Sequence edits to a minibinder against a DUF559 domain-containing protein

The target is a DUF559 domain-containing protein from a Bacteroidales bacterium.

Target sequence: MPRCHYKSYKGIVSLARGLRRNQTPSEDMIWQLLRKKRISGYKFLRQHPLFYKIDGERIEFFIADFYCAGLKLVIEVDGPVHKKRGIYDSIRDSKLNNKGIMVVRILNEELADINYAISKLTQIISQRETEISCMQ

Starting binder sequence: MKLKLLTGNFDPQELFENLAELVDDDEDDDQEEAEEIFLILQQKYEKYGKDSDDLHIYEIKGYTFILQKNKIYVIEQ

Co-folded model of the target and the binder:
Amino acid sequence: MPRCHYKSYKGIVSLARGLRRNQTPSEDMIWQLLRKKRISGYKFLRQHPLFYKIDGERIEFFIADFYCAGLKLVIEVDGPVHKKRGIYDSIRDSKLNNKGIMVVRILNEELADINYAISKLTQIISQRETEISCMQ
Amino acid sequence: MKLKLLTGNFDPQELFENLAELVDDDEDDDQEEAEEIFLILQQKYEKYGKDSDDLHIYEIKGYTFILQKNKIYVIEQ
Repeated sequence: MPRCHYKSYKGIVSLARGLRRNQTPSEDMIWQLLRKKRISGYKFLRQHPLFYKIDGERIEFFIADFYCAGLKLVIEVDGPVHKKRGIYDSIRDSKLNNKGIMVVRILNEELADINYAISKLTQIISQRETEISCMQ
Repeated sequence: MKLKLLTGNFDPQELFENLAELVDDDEDDDQEEAEEIFLILQQKYEKYGKDSDDLHIYEIKGYTFILQKNKIYVIEQ
């Protein structure tokens, strides 16, 4: 999602709720796999605002497809036009990385097989667990 | 009775994360419940809690929150 700035948290929450009501089939599949702490007991939030800068009256944020606070991990589902967003995604990732948040992207093609999707999500989560435990 | 600090200097990300954990979510609407509580607490913090020594207590959605000295707590059972 593009970066946005709003003057109120209410507007940001309203935007995130709209995205939740209109999730793509791929996003819904990942949510069904992640919800209820199904993968390794981690709680994920979906279409969740991450606030990275408050500059006077402006609140700058990104809306993460899926976020786990315990792992400081964002999982994004990339659509077919993700190549055109490369530089924009790099800037977004850098700002999240500065807050200790890792971003991992899953391509729509990787979700065609539900067993592979489960394996991919499990691998992402397990690798992040290892990284977090090495950081103390 | 214990107090759990939800945020020490009103960090909206920290507050959201702790509210989401507080509202255990086997259902799709519990994230929206956490957001609802967040918006109420954020508004109360701006009006009454920022840079104030006064103690304010709010009951929201069955939880008891305390605002004092730029901090927000919840009472745990």

All structures and binding effects here are model predictions, and experiments might show something different.

Variant 1. The starting design, the initial baseline, receives Q42A at a helix 2 glutamine that rests against target Tyr9. The edit is predicted to be tolerated, with essentially no change, and is not carried forward. Alanine still reaches Tyr9, which suggests that the glutamine amide adds little there.

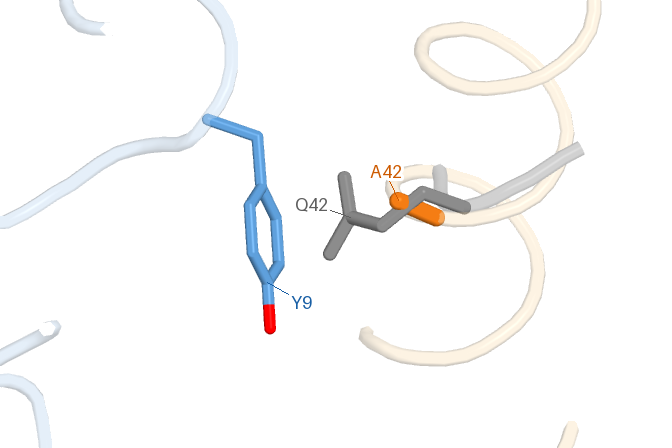
Q42A beside target Tyr9, with the old side chain in gray, the new one in orange and the target in blue. Only one of the repeated predictions is pictured each time, with dashes for its possible hydrogen bonds; some don't hold up in repeat predictions, and the text doesn't count them.

Variant 2. E21Y, D30R, E32Q and L39E are made together. Binder Glu21 and Asp30 graze target Lys43, Glu32 lies against target Arg17, and Leu39 covers target Tyr9, Lys10 and Val13. Predicted affinity falls. The new tyrosine hydrogen-bonds to the target backbone at Lys43 and Ala69, but position 39 retains only Lys10, and binder Asp24 loses its salt bridge to target Lys37. Lost nonpolar contact at position 39 may outweigh the tyrosine's gains, although no edit is isolated.

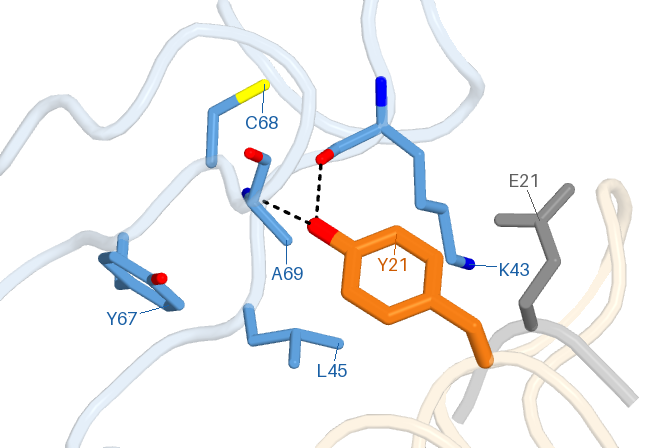
E21Y with target Lys43, Leu45, Tyr67 and Ala69.

Variant 3. E32A and Q42F replace side chains that touch target Arg17 and Tyr9, respectively. The pair is computed to be unfavorable. Binder Ala32 keeps its backbone hydrogen bond to the arginine but no longer lies against it, while Phe42 still meets the tyrosine. Shortening residue 32 is a plausible cost, though the bulkier residue 42 may contribute.

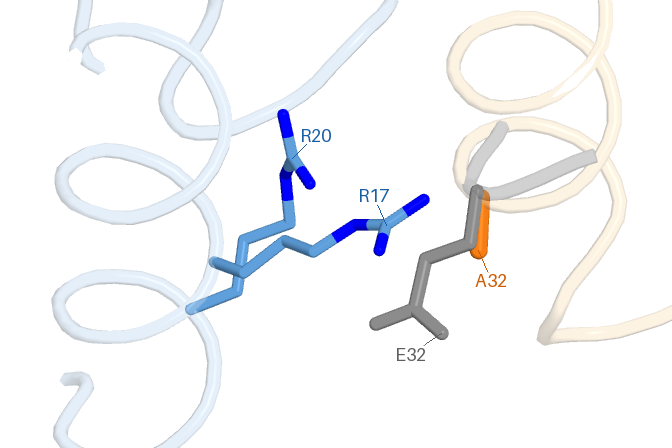
E32A near target Arg17 and Arg20.

Variant 4. P12S alters a helix 1 proline seated against target Tyr9, Phe51 and Ile54, and E35M alters a helix 2 glutamate that touches target Val13 and forms salt bridges with Arg17 and Arg20. Computed binding goes down. The serine hydrogen-bonds to Tyr9 but loses Ile54. The methionine touches Val13 and Arg20, while the salt bridges pass to binder Glu32. Either the reduced nonpolar contact or the missing negative charge could be responsible.

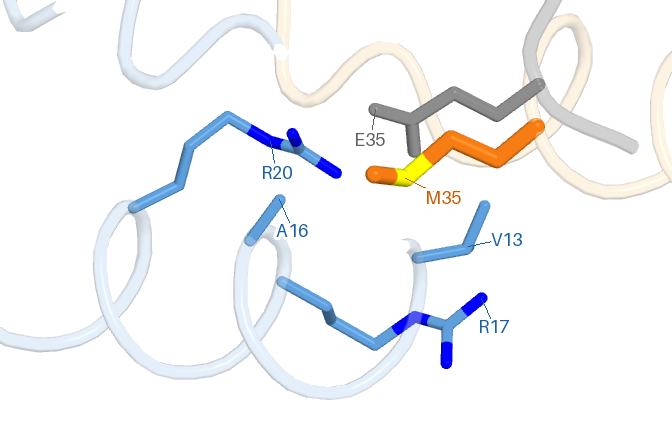
E35M with target Val13, Ala16, Arg17 and Arg20.

Variant 5. E35N changes the same arginine-paired glutamate, and E36K changes its neighbor, which only brushes target Arg17. This variant is predicted to bind worse. Binder Asn35 keeps target Val13 without the salt bridges, and Lys36 finds no lasting partner. Although binder Glu32 now pairs with Arg17, a less acidic helix 2 probably suits this basic patch less well.

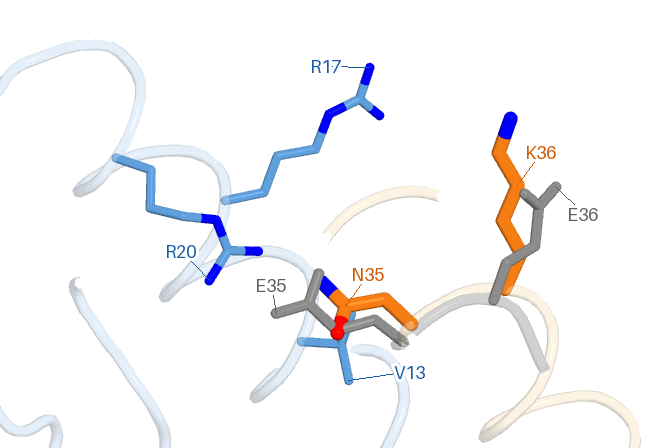
E35N and E36K with target Val13, Arg17 and Arg20.

Variant 6. F16L and E17D both lie in helix 1. Binder Phe16 contacts target His48 and Phe51, while Glu17 hydrogen-bonds to target Tyr67, touches Ala69 and pairs with Lys72. Predicted affinity rises, and the variant becomes the baseline. The leucine adds target Pro49, and the aspartate trades Tyr67 and Lys72 for a hydrogen bond to His48. Binder Gln13 gains a hydrogen bond to the Pro49 backbone, and both it and binder Phe38 now touch Phe51. Together, the smaller side chains may let the helix settle more closely on this stretch of the target.

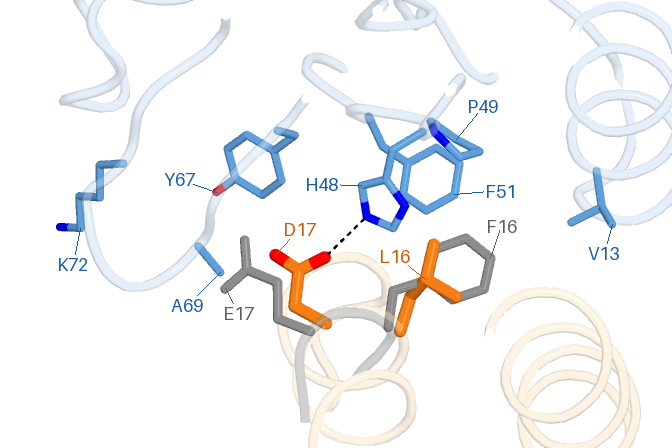
F16L and E17D with target His48, Pro49, Phe51, Tyr67, Ala69 and Lys72.

Variant 7. The edits are L16W, Q31M, E32D and E36N. Binder Leu16 sits on target His48, Pro49 and Phe51. Binder Gln31 contacts target Arg20 and Leu45 and hydrogen-bonds to the Arg46 backbone, and both glutamates engage target Arg17. The combination is predicted to be damaging. Tryptophan extends to target Ile12 and Val13, and binder Asp32 gains salt bridges. However, binder Met31 loses the hydrogen bond, Asn36 cannot keep a salt bridge, and Phe38 leaves target Phe51. These losses may outweigh the added contacts.

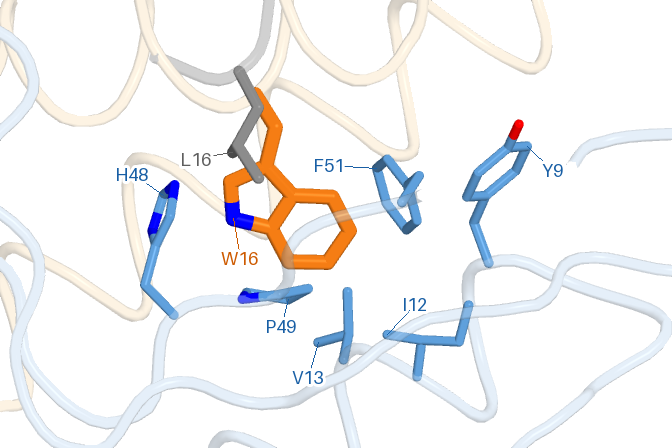
L16W among target Tyr9, Ile12, Val13, His48, Pro49 and Phe51.

Variant 8. L16Q and L39I replace the leucine on target His48, Pro49 and Phe51 and the leucine on target Tyr9, Lys10 and Val13. The result is computed to be unfavorable. The glutamine keeps only Phe51, and the isoleucine misses Tyr9. The hydrogen bonds from binder Gln13 to target Pro49 and from binder Asp17 to target His48 also disappear, suggesting that a polar residue 16 seats helix 1 less well.

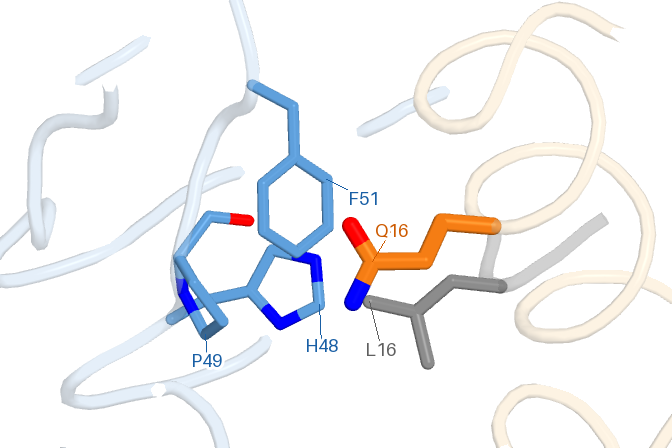
L16Q beside target His48, Pro49 and Phe51.

Variant 9. Q13I, L16I, D26S and F38M are combined. Binder Gln13 hydrogen-bonds to the target backbone at Pro49 and Phe51, next to the site that Leu16 fills. Binder Asp26 skims target Lys36, and Phe38 leans on target Tyr9 and Phe51. Predicted affinity falls sharply. Binder Ile13 stays in contact but lacks the hydrogen bonds, Ile16 retains only target His48, and Met38 hardly reaches the target. Weakening several contacts around target Phe51 at once probably explains the large effect.

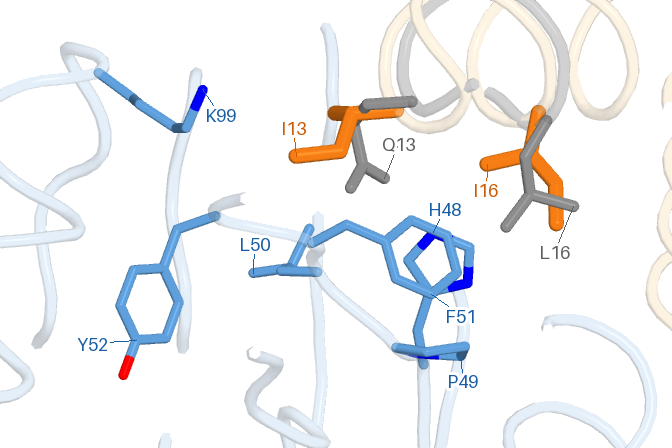
Q13I and L16I with target His48, Pro49, Leu50, Phe51 and Lys99.

Variant 10. The edits are E36D, Q42V, L67I and K71N. Binder Glu36 forms a salt bridge with target Arg17, Gln42 touches target Tyr9, and the binder's strand residues Leu67 and Lys71 have no persistent target partner. The set is predicted to be advantageous and becomes the baseline. The aspartate and valine keep the same partners, and the strand positions remain outside the interface, so the contacts do not explain the gain.

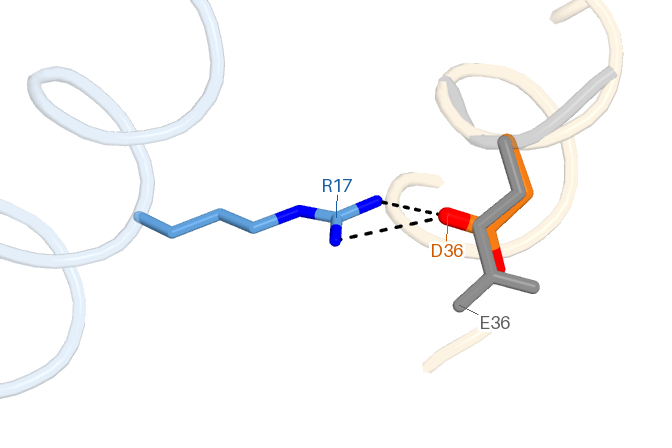
E36D beside target Arg17.

Variant 11. D25N neutralizes a binder loop aspartate that makes no lasting contact with the target. Computed binding goes up, and the edit joins the baseline. The asparagine has no partner either. Elsewhere, the backbone of binder Val23 gains a hydrogen bond to target Lys43, binder Asp30 loses its salt bridge to that lysine, and binder Glu32 pairs with target Arg20. The benefit appears indirect, perhaps from reduced repulsion within a very acidic loop.

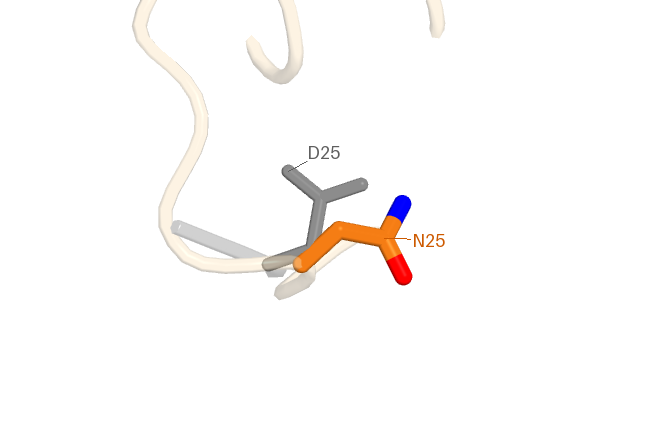
D25N in the binder loop, with no target residue near enough to be drawn.

Variant 12. E46V replaces a helix 2 glutamate that only grazes target Tyr9. Predicted affinity is about the same, and the baseline stands. The valine makes no stable target contact, consistent with a position at the margin of the interface.

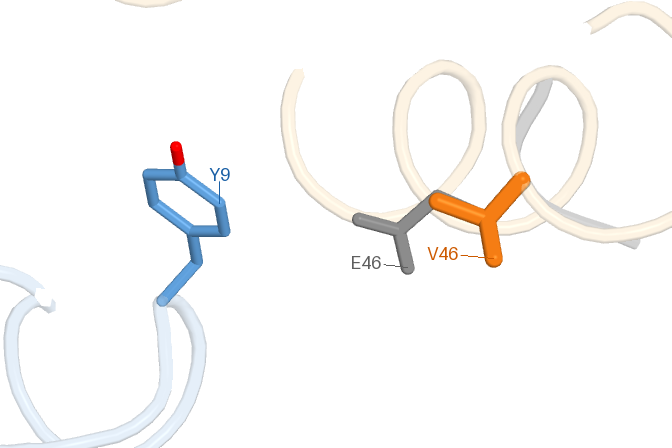
E46V near target Tyr9.

Variant 13. E32D shortens a glutamate engaged with target Arg17 and Arg20, and F38L replaces the ring lying against target Tyr9 and Phe51. The variant is predicted to bind worse. The aspartate forms salt bridges with both arginines, whereas the leucine loses hold of the target. The missing aromatic contact is the likelier cause, but E32D also appears in variant 7 and may carry its own cost.

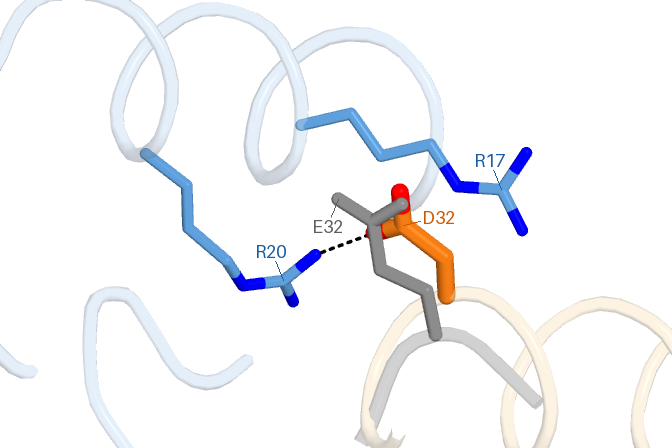
E32D with target Arg17 and Arg20.

Variant 14. D28Y removes a loop aspartate paired with target Arg35, and E35K reverses the charge facing target Arg17 and Arg20. The pair is predicted to be strongly damaging. The tyrosine makes only glancing contacts, and the lysine keeps target Val13 but neither salt bridge. Placing a positive charge beside the arginines probably adds repulsion to the loss of attraction.

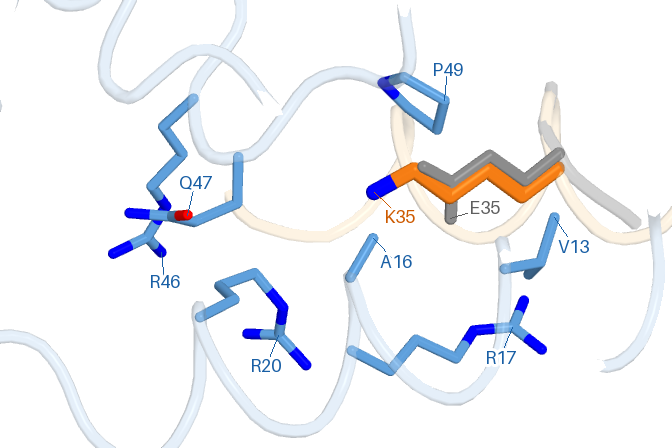
E35K with nearby target residues, including Val13, Arg17, Arg20 and Arg46.

Variant 15. A20Q, E21N, D24N and D28F span helix 1 and the following loop. Binder Ala20 contacts target Lys43 and Leu45, and Glu21 brushes that lysine. Binder Asp24 pairs with target Lys37 and Lys43, and Asp28 with target Arg35. Computed binding is essentially unchanged, and the edits are not kept. The salt bridges at both edited aspartates vanish, but binder Asp26 and Glu27 now pair with target Lys43 and Lys36, respectively. The loop's acids seem able to cover for one another, which also points toward E35K as the main cost in variant 14.

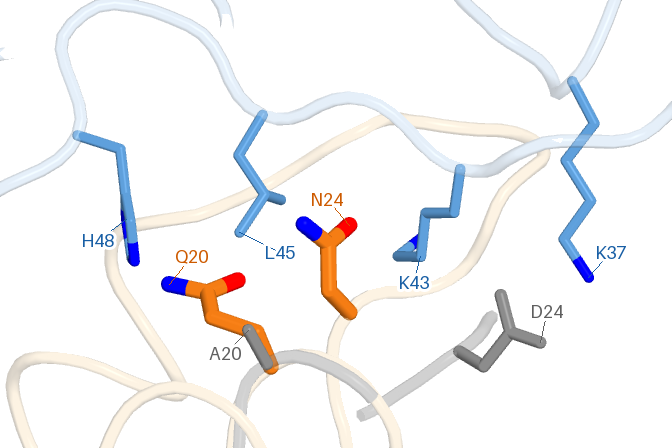
A20Q and D24N with target Lys37, Lys43, Leu45 and His48.

Variant 16. The edits are L16E, D17E, E32Q and L39V. Binder Leu16 and Asp17 engage the region around target His48, Glu32 pairs with target Arg20, and Leu39 spans target Tyr9, Lys10 and Val13. Computed binding goes down steeply. Binder Glu16 loses target Pro49, Glu17 shifts its hydrogen bond back to target Tyr67, Gln32 lacks the salt bridge, and Val39 falls short of Tyr9. Binder Gln13 also loses its bond to Pro49. The pattern resembles variant 8, and a charge in the largely nonpolar site at position 16 may deepen the penalty.

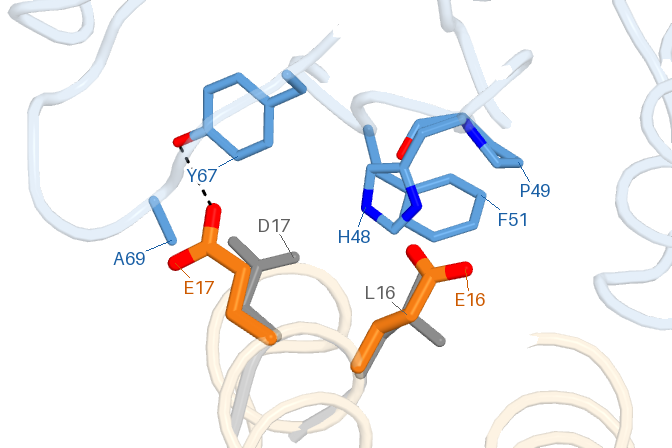
D17E and L16E with target His48, Pro49, Phe51, Tyr67 and Ala69.

Variant 17. P12D alone replaces the proline nestled against target Tyr9, Phe51 and Ile54. The edit is computed to be highly unfavorable. The variant cannot be placed reliably on the target, so its contacts are unknown. A carboxylate is probably costly to bury against this hydrophobic patch, and the proline's rigidity may also help to shape the start of helix 1.

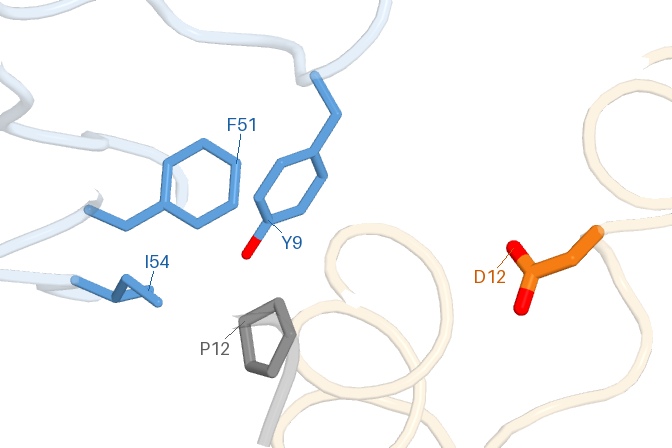
P12D laid onto the baseline's pose, with target Tyr9, Phe51 and Ile54.

The best design overall is variant 11, which carries F16L, E17D, D25N, E36D, Q42V, L67I and K71N. It is predicted to bind far better than the starting design, and its interface is modelled with confidence.

Final binder sequence: MKLKLLTGNFDPQELLDNLAELVDNDEDDDQEEAEDIFLILVQKYEKYGKDSDDLHIYEIKGYTFIIQKNNIYVIEQ

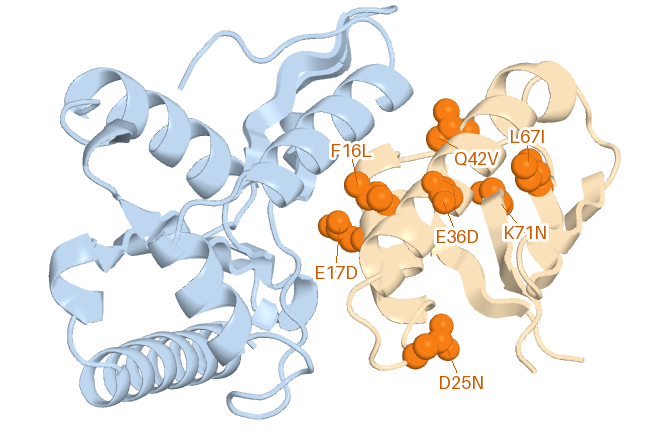
The final complex, with the target in pale blue, the binder in pale orange and side chains that differ from the start as orange spheres.

The predictions favor a binder that covers the target's Tyr9, Val13, Pro49, Phe51 and Ile54 with well-fitted nonpolar side chains: proline at binder position 12, leucine at 16 and 39, and phenylalanine at 38. Around these, they favor hydrogen bonds from binder Gln13 and Gln31 to the target backbone, and from binder Asp17 to target His48. Target Arg17 and Arg20 are best matched by an acidic face on helix 2, with Glu35 supported by Glu32 and Asp36. Binder positions 42 and 46 accept small nonpolar residues, and the acidic loop tolerates some change, with asparagine preferred to aspartate at 25.

The predictions disfavor aspartate at binder position 12, polar or charged residues at 16, and removal or reversal of the charge at 35. Variants that give up the ring at 38, the leucine at 39 or the hydrogen-bonding glutamines also fare worse. Most of these preferences are inferred from combined edits, whereas those for proline over aspartate at 12 and asparagine over aspartate at 25 rest on single edits.